Substitutions in a nanobody against the B120 PAN domain

The target is the PAN domain of G-type lectin S-receptor-like serine/threonine-protein kinase B120 from Arabidopsis thaliana.

Target sequence: CERNISVGEDEFLTLKSVKLPDFEIPEHNLVDPEDCRERCLRNCSCNAYSLVGGIGCMIWNQDLVDLQQFEAGGSSLHIRLA

Starting nanobody (VHH), numbered sequentially along the chain: EVQLLESGGGEVQPGGSLRLSCAASGFTADIDVRSWYRQAPGKQREWVSIITQDGDTKYAESVKGRFTISRDNAKNTLYLQMSSLRAEDTAVYYCARVLMWSDGGRQKLRRYWGQGTLVTVKP

Here is the predicted structure of the unmutated complex.
């Protein structure tokens, strides 16, 4: 599956300070934010990704279960727009 | 059912201005993000601008300072004010909407596209 992507343009909305959803699909060997983003983009079912220091890349292919937004702390979640 | 209807496209001379509109159907969601994309002939569709439900905006570098995204929540309508138009701005412009809401502890995420409106900047 191919989605139109402009080089250097954002296709994700970043939600800051969240409790990440359940049922992550780990890609622990990916520690570069761009590699994580590209892994999500290559998967047409990918709805979101997160790169967390010390853990690595995580992606979500389905509905986002138990996502919660905090005032501070937590993680960043990048939600696919297109 | 969520529907998006673009309007306002047309022909304009370089340096000119146009305002695009995108009317949307009502839907209550936790996240309701609106955006504009464009696709020039023979090119991939590219992101142009985004506005969140809170009013935060971002723009592609190629349009910063020339385009302004805005929304009228009472009319459920998204706008793109385009100024200082150039030939490279010629494209079909698409309105997009991303909705996320909670249903029984699950977050539902849906993406919607309009059919597009053509903007032609004549040399």
């Amino acid at each position: 599956c191919e989605r139109n992507i402009s080089v250097g343009e954002d296709e994700f909305l970043t939600l800051k300070s969240v409790k990440l959803p359940d049922f992550e699909i780990p890609e622990h060997n990916l520690v570069d934010p761009e590699d994580c983003r590209e892994r999500c983009l290559r998967n047409c079912s990918c709805n979101a990704y997160s790169l967390v220091g010390g853990i690595g890349c995580m992606i979500w292919n389905q509905d986002l279960v138990d996502l919660q937004q905090f005032e501070a702390g937590g993680s960043s979640l990048h939600i696919r727009l297109a | 059912e969520v529907q998006l209807l673009e309007s306002g496209g047309g022909e304009v001379q370089p340096g000119g201005s146009l305002r695009l509109s995108c009317a949307a159907s009502g839907f209550t969601a936790d996240i309701d993000v609106r955006s504009w994309y464009r696709q020039a002939p023979g090119k991939q569709r590219e992101w142009v601008s985004i506005i969140t439900q809170d009013g935060d905006t971002k723009y592609a570098e190629s349009v910063k300072g020339r385009f302004t995204i805005s929304r009228d929540n009472a009319k459920n309508t998204l706008y793109l004010q385009m100024s200082s138009l150039r030939a490279e701005d010629t494209a079909v412009y698409y309105c997009a909407r991303v909705l996320m809401w909670s249903d029984g502890g699950r977050q539902k995420l849906r993406r919607y596209w309009g059919q597009g409106t053509l903007v032609t900047v004549k040399p």

Structures and outcomes alike are computed rather than measured, with each effect drawn from a comparison of predicted interfaces.

1. The first variant makes four substitutions in the binder's CDR3 loop: Val98Ile, Trp101Tyr, Gln107Trp and Arg110Tyr. It ranks about level with the starting design. Neither can be placed reliably on the target, so there are no contacts to compare. The starting design remains the parent sequence, meaning the best so far and the one from which the next variant is made.

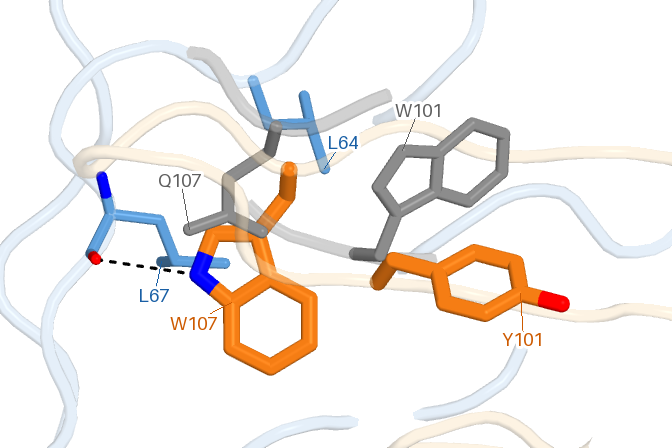
Binder substitutions Gln107Trp and Trp101Tyr, with old side chains in gray, new ones in orange, and target Leu64 and Leu67 in blue. Here and below, any dashes link polar atoms that lie close in one sampled model; the text counts only contacts that most of the models share.

2. Thr52Tyr in CDR2 comes with Trp101Tyr, Gln107Trp and Arg110Gly in CDR3. The modelled interface improves, and all four enter the parent sequence. A defined pose emerges, in which binder Tyr52 rests against target Leu13. Binder Trp107 lies against target Leu64 and Leu67 and forms a main-chain hydrogen bond with the former. Aromatic rings plausibly suit these leucines by covering their nonpolar surface. Binder Tyr101 and Gly110 make no lasting contact, though the contribution of each substitution cannot be separated here.

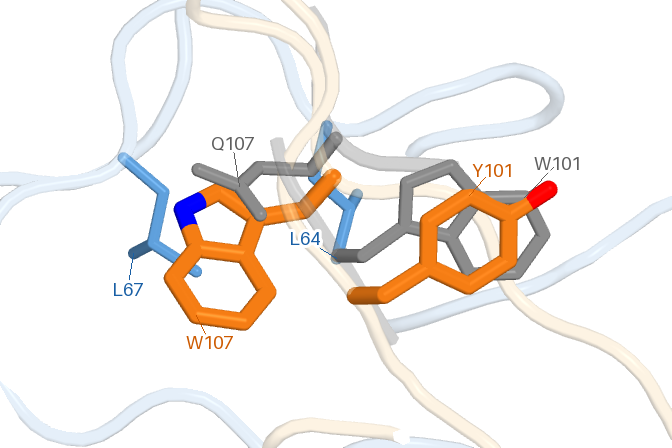
Binder substitutions Gln107Trp and Trp101Tyr beside target Leu64 and Leu67.

3. Ala29Ser and Asp30Ser in CDR1, Asp56Glu in CDR2 and Ser102Arg in CDR3 are together predicted to be harmless, without advancing on the parent sequence, and are not kept. None of these positions steadily engages the target before or after. Changes elsewhere may offset one another: binder Arg106 gains a salt bridge to target Asp22, for example, while binder Met100 leaves target Ile79.

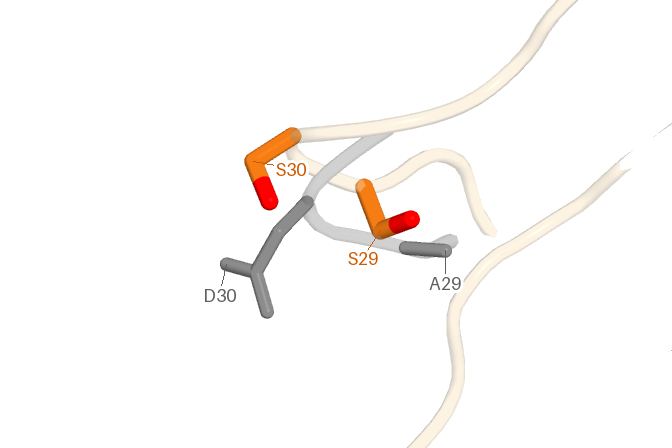
Ala29Ser and Asp30Ser, with the old binder overlaid on the new pose and no target residue near enough to draw.

4. With Asp30Ser, Met100Leu, Ser102Arg and Trp107His, predicted affinity is lower, and the parent sequence stands. Binder His107 only grazes target residues 64 to 67, losing the packing and main-chain hydrogen bond that tryptophan had. The pose moves: binder residue 100 trades target Ile79 for Leu67, and binder Tyr52 comes off target Leu13. The smaller, more polar histidine may cover the leucines poorly, although it is only one of four changes.

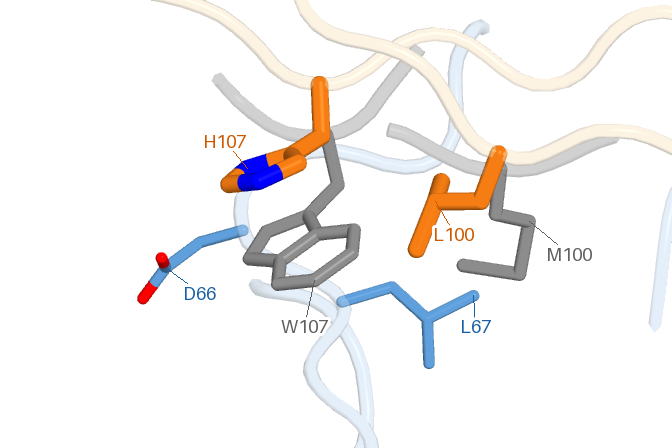
Trp107His and Met100Leu near target Asp66 and Leu67, with the old binder overlaid on the new pose.

5. The variant carrying Asp56Glu and Lys58Tyr in CDR2 with Val98Phe and Trp107Leu in CDR3 ranks lower and is set aside. In the parent sequence, binder Lys58 forms a salt bridge with target Asp10, binder Val98 meets target Leu81, and binder Trp107 covers target Leu64 and Leu67. The variant has no dependable pose. Losing a charge pair, crowding position 98 and shrinking position 107 are all possible causes.

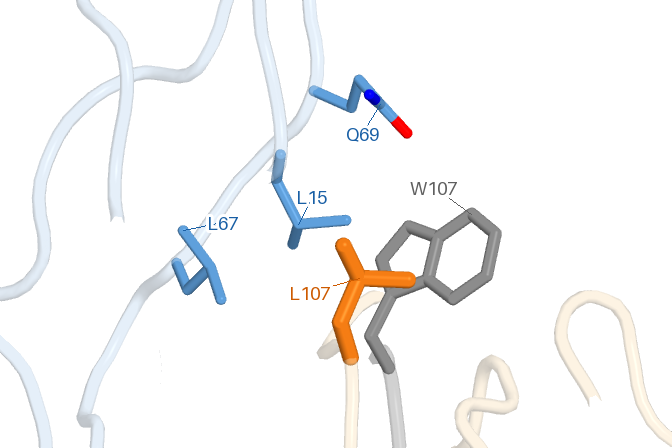
Trp107Leu with target Leu15, Leu67 and Gln69, the old binder superimposed on the new pose.

6. Asp30Ser, Val98Ile and Ser102Arg are jointly predicted to boost binding, and all three are carried forward. Binder Ile98 sits against target Leu81 as valine did, while the other two positions make no steady contact. The pose adjusts, bringing binder Trp47 onto target Val7 and Gly8 and binder Ile50 onto target Val7, at the cost of some contacts, including that of binder Met100 with target Ile79. Isoleucine's extra carbon may fill the space better. The other two substitutions were part of neutral variant 3, which supports this reading without proving it.

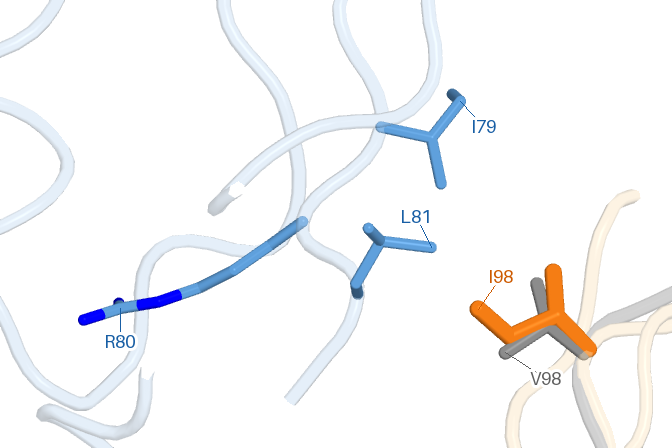
Val98Ile with target Ile79, Arg80 and Leu81, the old binder superimposed on the new pose.

7. Lys108Leu, Leu109Met and Gly110His alter three consecutive CDR3 residues. The modelled interface deteriorates sharply, and none is kept. In the parent sequence, binder Lys108 leans on target Val65, and binder Gly110 just brushes target Asp63. Between them, binder Leu109 nestles against target Leu64 and Ile79 and pairs its backbone with that leucine. The variant cannot be placed with confidence, perhaps because backbone pairing needs a close side-chain fit along this stretch.

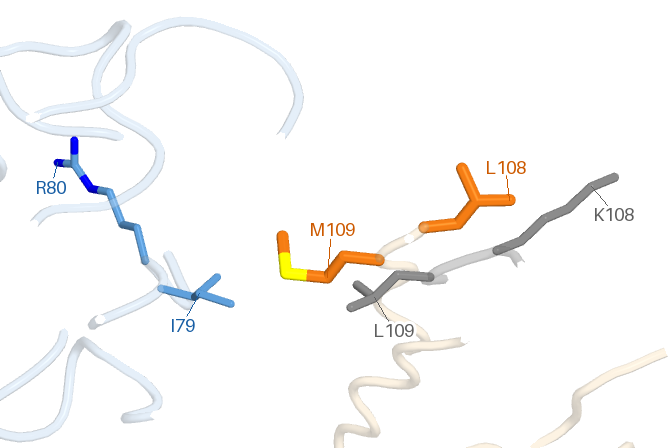
Leu109Met and Lys108Leu near target Ile79 and Arg80, with the old binder overlaid on the new pose.

8. Val33Ala in CDR1 accompanies Arg106Thr, Lys108Val and Gly110Lys in CDR3. Predicted affinity is far lower, so the parent sequence is unchanged. No reliable pose remains. In the parent sequence, binder Val33 only skims target Leu13, whereas binder Arg106 pairs with target Asp22 and lies against target Asp66. A short, neutral threonine cannot replace that salt bridge. Binder Lys108 and Gly110 also change, as in variant 7, so the cause may be shared.

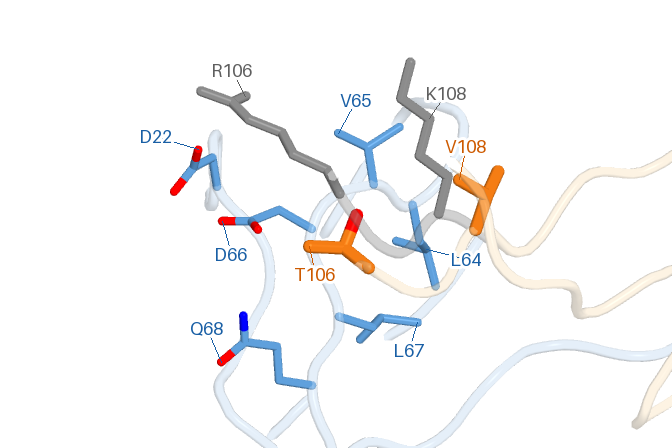
Binder substitutions Arg106Thr and Lys108Val with target Asp22 and the target stretch from Leu64 to Gln68.

9. Tyr52Leu, alone in CDR2, is predicted to be very harmful and is not adopted. Tyrosine lies firmly against target Leu13, which the new leucine hardly reaches. Binder Val33 moves onto that residue, but binder Trp47 and Ile50 lose their hold on the target's Val7 and Gly8 patch. Hydrophobicity alone appears insufficient at position 52, where the long, flat ring may also keep neighbouring contacts aligned.

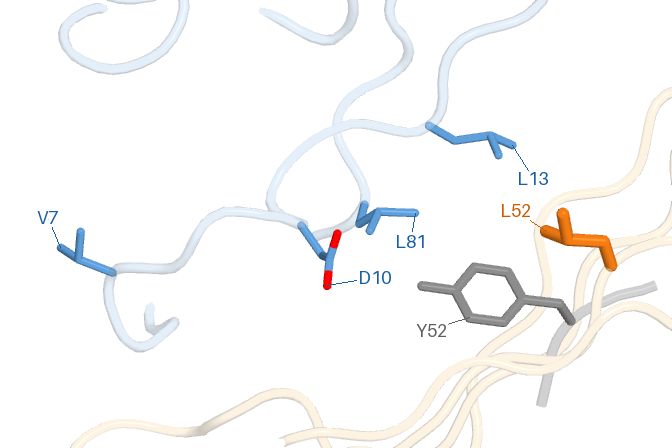
Binder substitution Tyr52Leu among target Val7, Asp10, Leu13 and Leu81.

10. Tyr52Ile puts a different aliphatic side chain at the same position. This variant ranks far lower, and tyrosine stays. The complex no longer has a well-defined arrangement, so the contact with target Leu13 cannot be traced. Like leucine, isoleucine is shorter than tyrosine and lacks both its ring and its hydroxyl, and any of these features could matter.

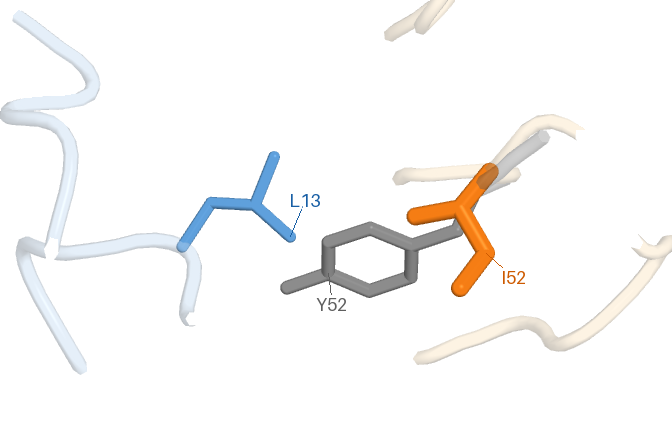
Tyr52Ile beside target Leu13, with the old binder overlaid on the new pose.

11. Ala29Ser in CDR1 is predicted to be slightly helpful and joins the parent sequence. Serine adds a small polar group, but neither residue keeps up a contact with the target, so the contacts do not explain the gain.

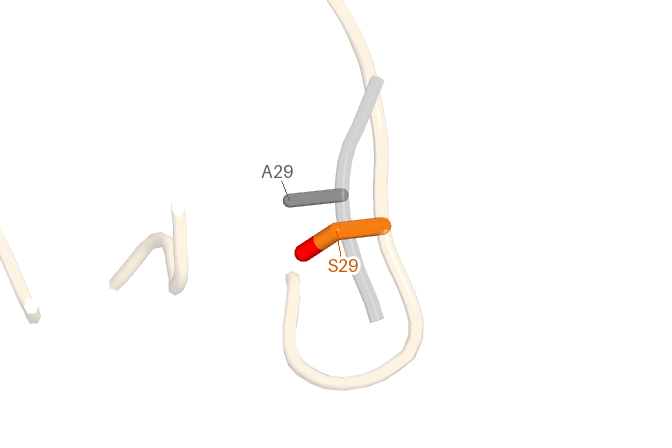
Binder substitution Ala29Ser, with no target residue close enough to show.

12. Next door in CDR1, Ser30Asn leaves predicted affinity about the same, and serine is retained. Asparagine turns a glancing contact with target Gln69 into a hydrogen bond, and binder Arg45 settles against target Ile5. A new hydrogen bond need not bring a net gain, possibly because both partners give up bonds to water to form it.

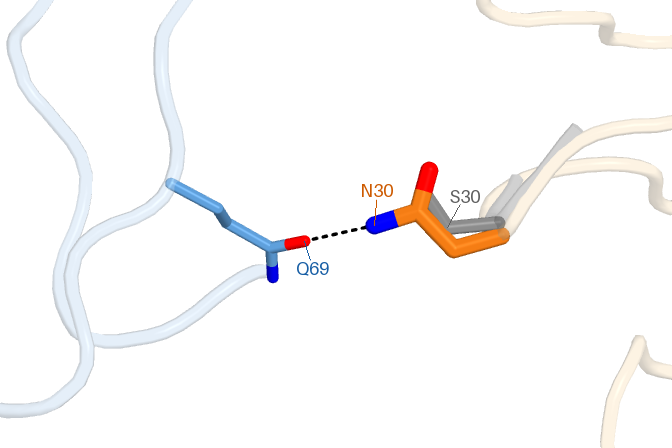
Binder substitution Ser30Asn beside target Gln69.

13. With Val33Leu in CDR1, the variant ranks alongside the parent sequence and is not taken forward. Valine lightly touches target Leu13, and leucine makes similarly faint contact with target Leu13 and Leu81. Gains elsewhere include a salt bridge from binder Arg106 to target Asp66, but binder Tyr52 loses its packing against target Leu13. The added bulk seems to redistribute contacts without improving the fit.

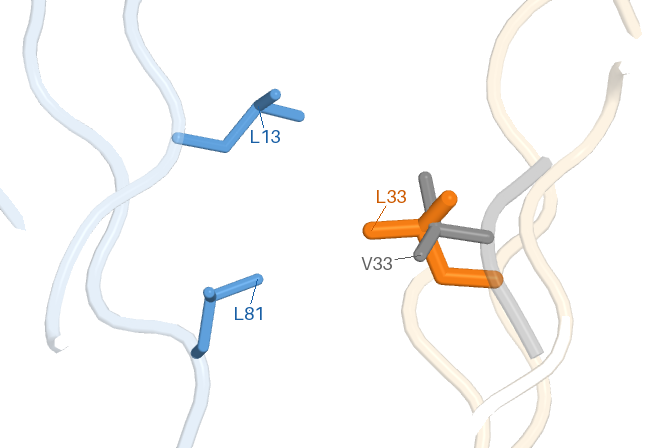
Binder substitution Val33Leu with target Leu13 and Leu81.

14. Ile31Phe, Ile50Trp and Arg106Tyr place an aromatic residue in each CDR. Together they are predicted to diminish binding greatly, and they are dropped. In the parent sequence, binder Ile31 meets target Leu15, binder Ile50 meets target Val7, and binder Arg106 pairs with target Asp22 while lying along target Val65 and Asp66. The variant finds no trustworthy pose. Larger rings may overfill the isoleucine sites, and tyrosine lacks the charge that complements aspartate.

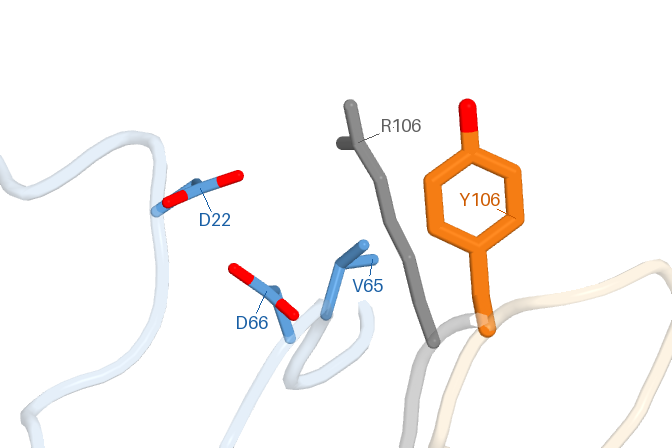
Binder substitution Arg106Tyr with target Asp22, Val65 and Asp66.

15. Tyr52Thr and Ile98Val restore two starting residues, and Lys108Arg is added in CDR3. The variant ranks far below the parent sequence, which is retained. Binder Thr52 has no lasting contact with the target, and the binder's framework residues Tyr37 and Trp47 come away from target Ile5, Val7 and Gly8. Binder Val98 still meets target Leu81, while binder Arg108 exchanges packing against target Val65 for a salt bridge to target Asp63. Given variants 9 and 10, losing the tyrosine probably contributes to the fall.

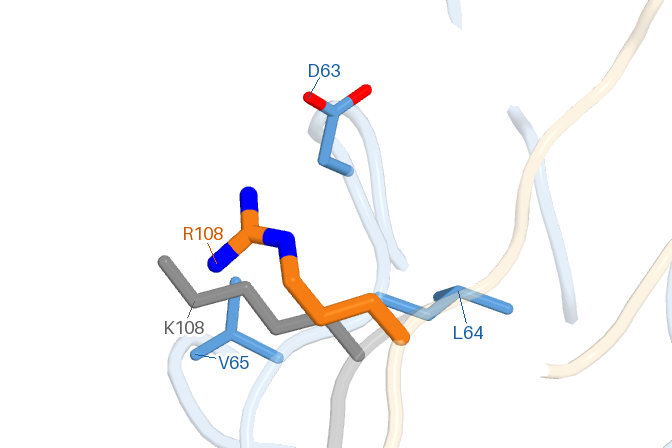
Binder substitution Lys108Arg near target Asp63, Leu64 and Val65.

16. Lys58Tyr in CDR2 is combined with Leu99Val and Met100Leu in CDR3. The modelled interface holds about steady, and the parent sequence stays. The salt bridge from binder position 58 to target Asp10 disappears, binder Leu100 only brushes target Leu67 where methionine packed, and binder position 99 remains unengaged. Either the lost contacts matter little or new ones compensate, such as those from binder Ser30 to target Gln69 and binder Arg106 to target Asp66.

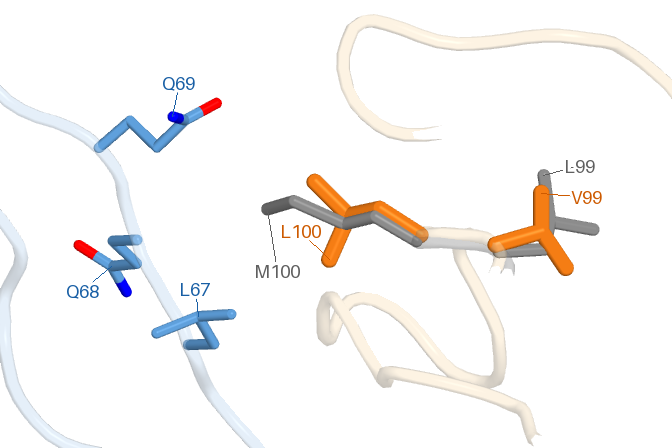
Binder substitutions Met100Leu and Leu99Val with target Leu67, Gln68 and Gln69.

17. For Asp56Glu, Lys58Tyr, Met100Leu and Trp107Leu together, predicted affinity is much lower, and none is adopted. In the parent sequence, binder Trp107 makes main-chain hydrogen bonds with target Asp66 and Leu67, whereas the variant has no reliable placement. The first three substitutions each appeared in a neutral variant, so Trp107Leu is the likeliest cause, though it is never tested alone. The large indole may help position the loop for backbone pairing.

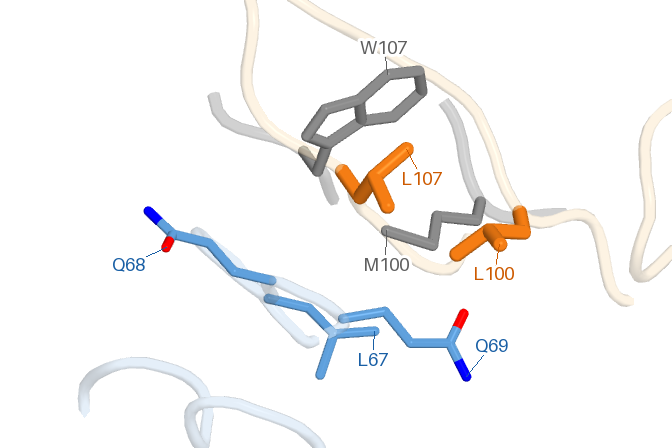
Binder substitutions Trp107Leu and Met100Leu with target Leu67, Gln68 and Gln69.

The best design overall is variant 11, which carries Ala29Ser, Asp30Ser, Thr52Tyr, Val98Ile, Trp101Tyr, Ser102Arg, Gln107Trp and Arg110Gly. It ranks far higher than the start, and its interface is predicted with moderate confidence.

Final sequence: EVQLLESGGGEVQPGGSLRLSCAASGFTSSIDVRSWYRQAPGKQREWVSIIYQDGDTKYAESVKGRFTISRDNAKNTLYLQMSSLRAEDTAVYYCARILMYRDGGRWKLGRYWGQGTLVTVKP

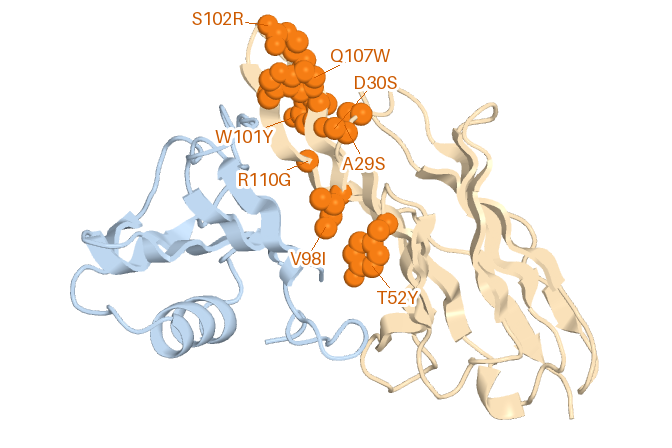
The whole final complex, with the target in pale blue, the binder in pale orange and the side chains that differ from the start as orange spheres.

Against this target, the predictions favor a binder that covers nonpolar side chains and pairs its CDR3 backbone with target residues 64 to 67. The clearest preference is for binder Tyr52 against target Leu13, where both leucine and isoleucine rank far lower. Evidence from combined substitutions also supports binder Arg106 as a positive charge facing target Asp22, a large aromatic in binder Trp107, and binder Lys108, Leu109 and Gly110 to continue that stretch.

Around this core, the predictions favor medium-sized aliphatic side chains: binder Ile31, Ile50 and Ile98 against target Leu15, Val7 and Leu81, respectively. The binder's framework aromatics Tyr37 and Trp47 cover target Ile5, Val7 and Gly8, though they are never varied. Binder positions 30, 33, 56, 58, 99 and 100 appear more tolerant. The changes to avoid, by these predictions, are shrinking binder Tyr52 or Trp107, rewriting several of binder residues 106 to 110 at once, and introducing aromatics together at binder positions 31, 50 and 106.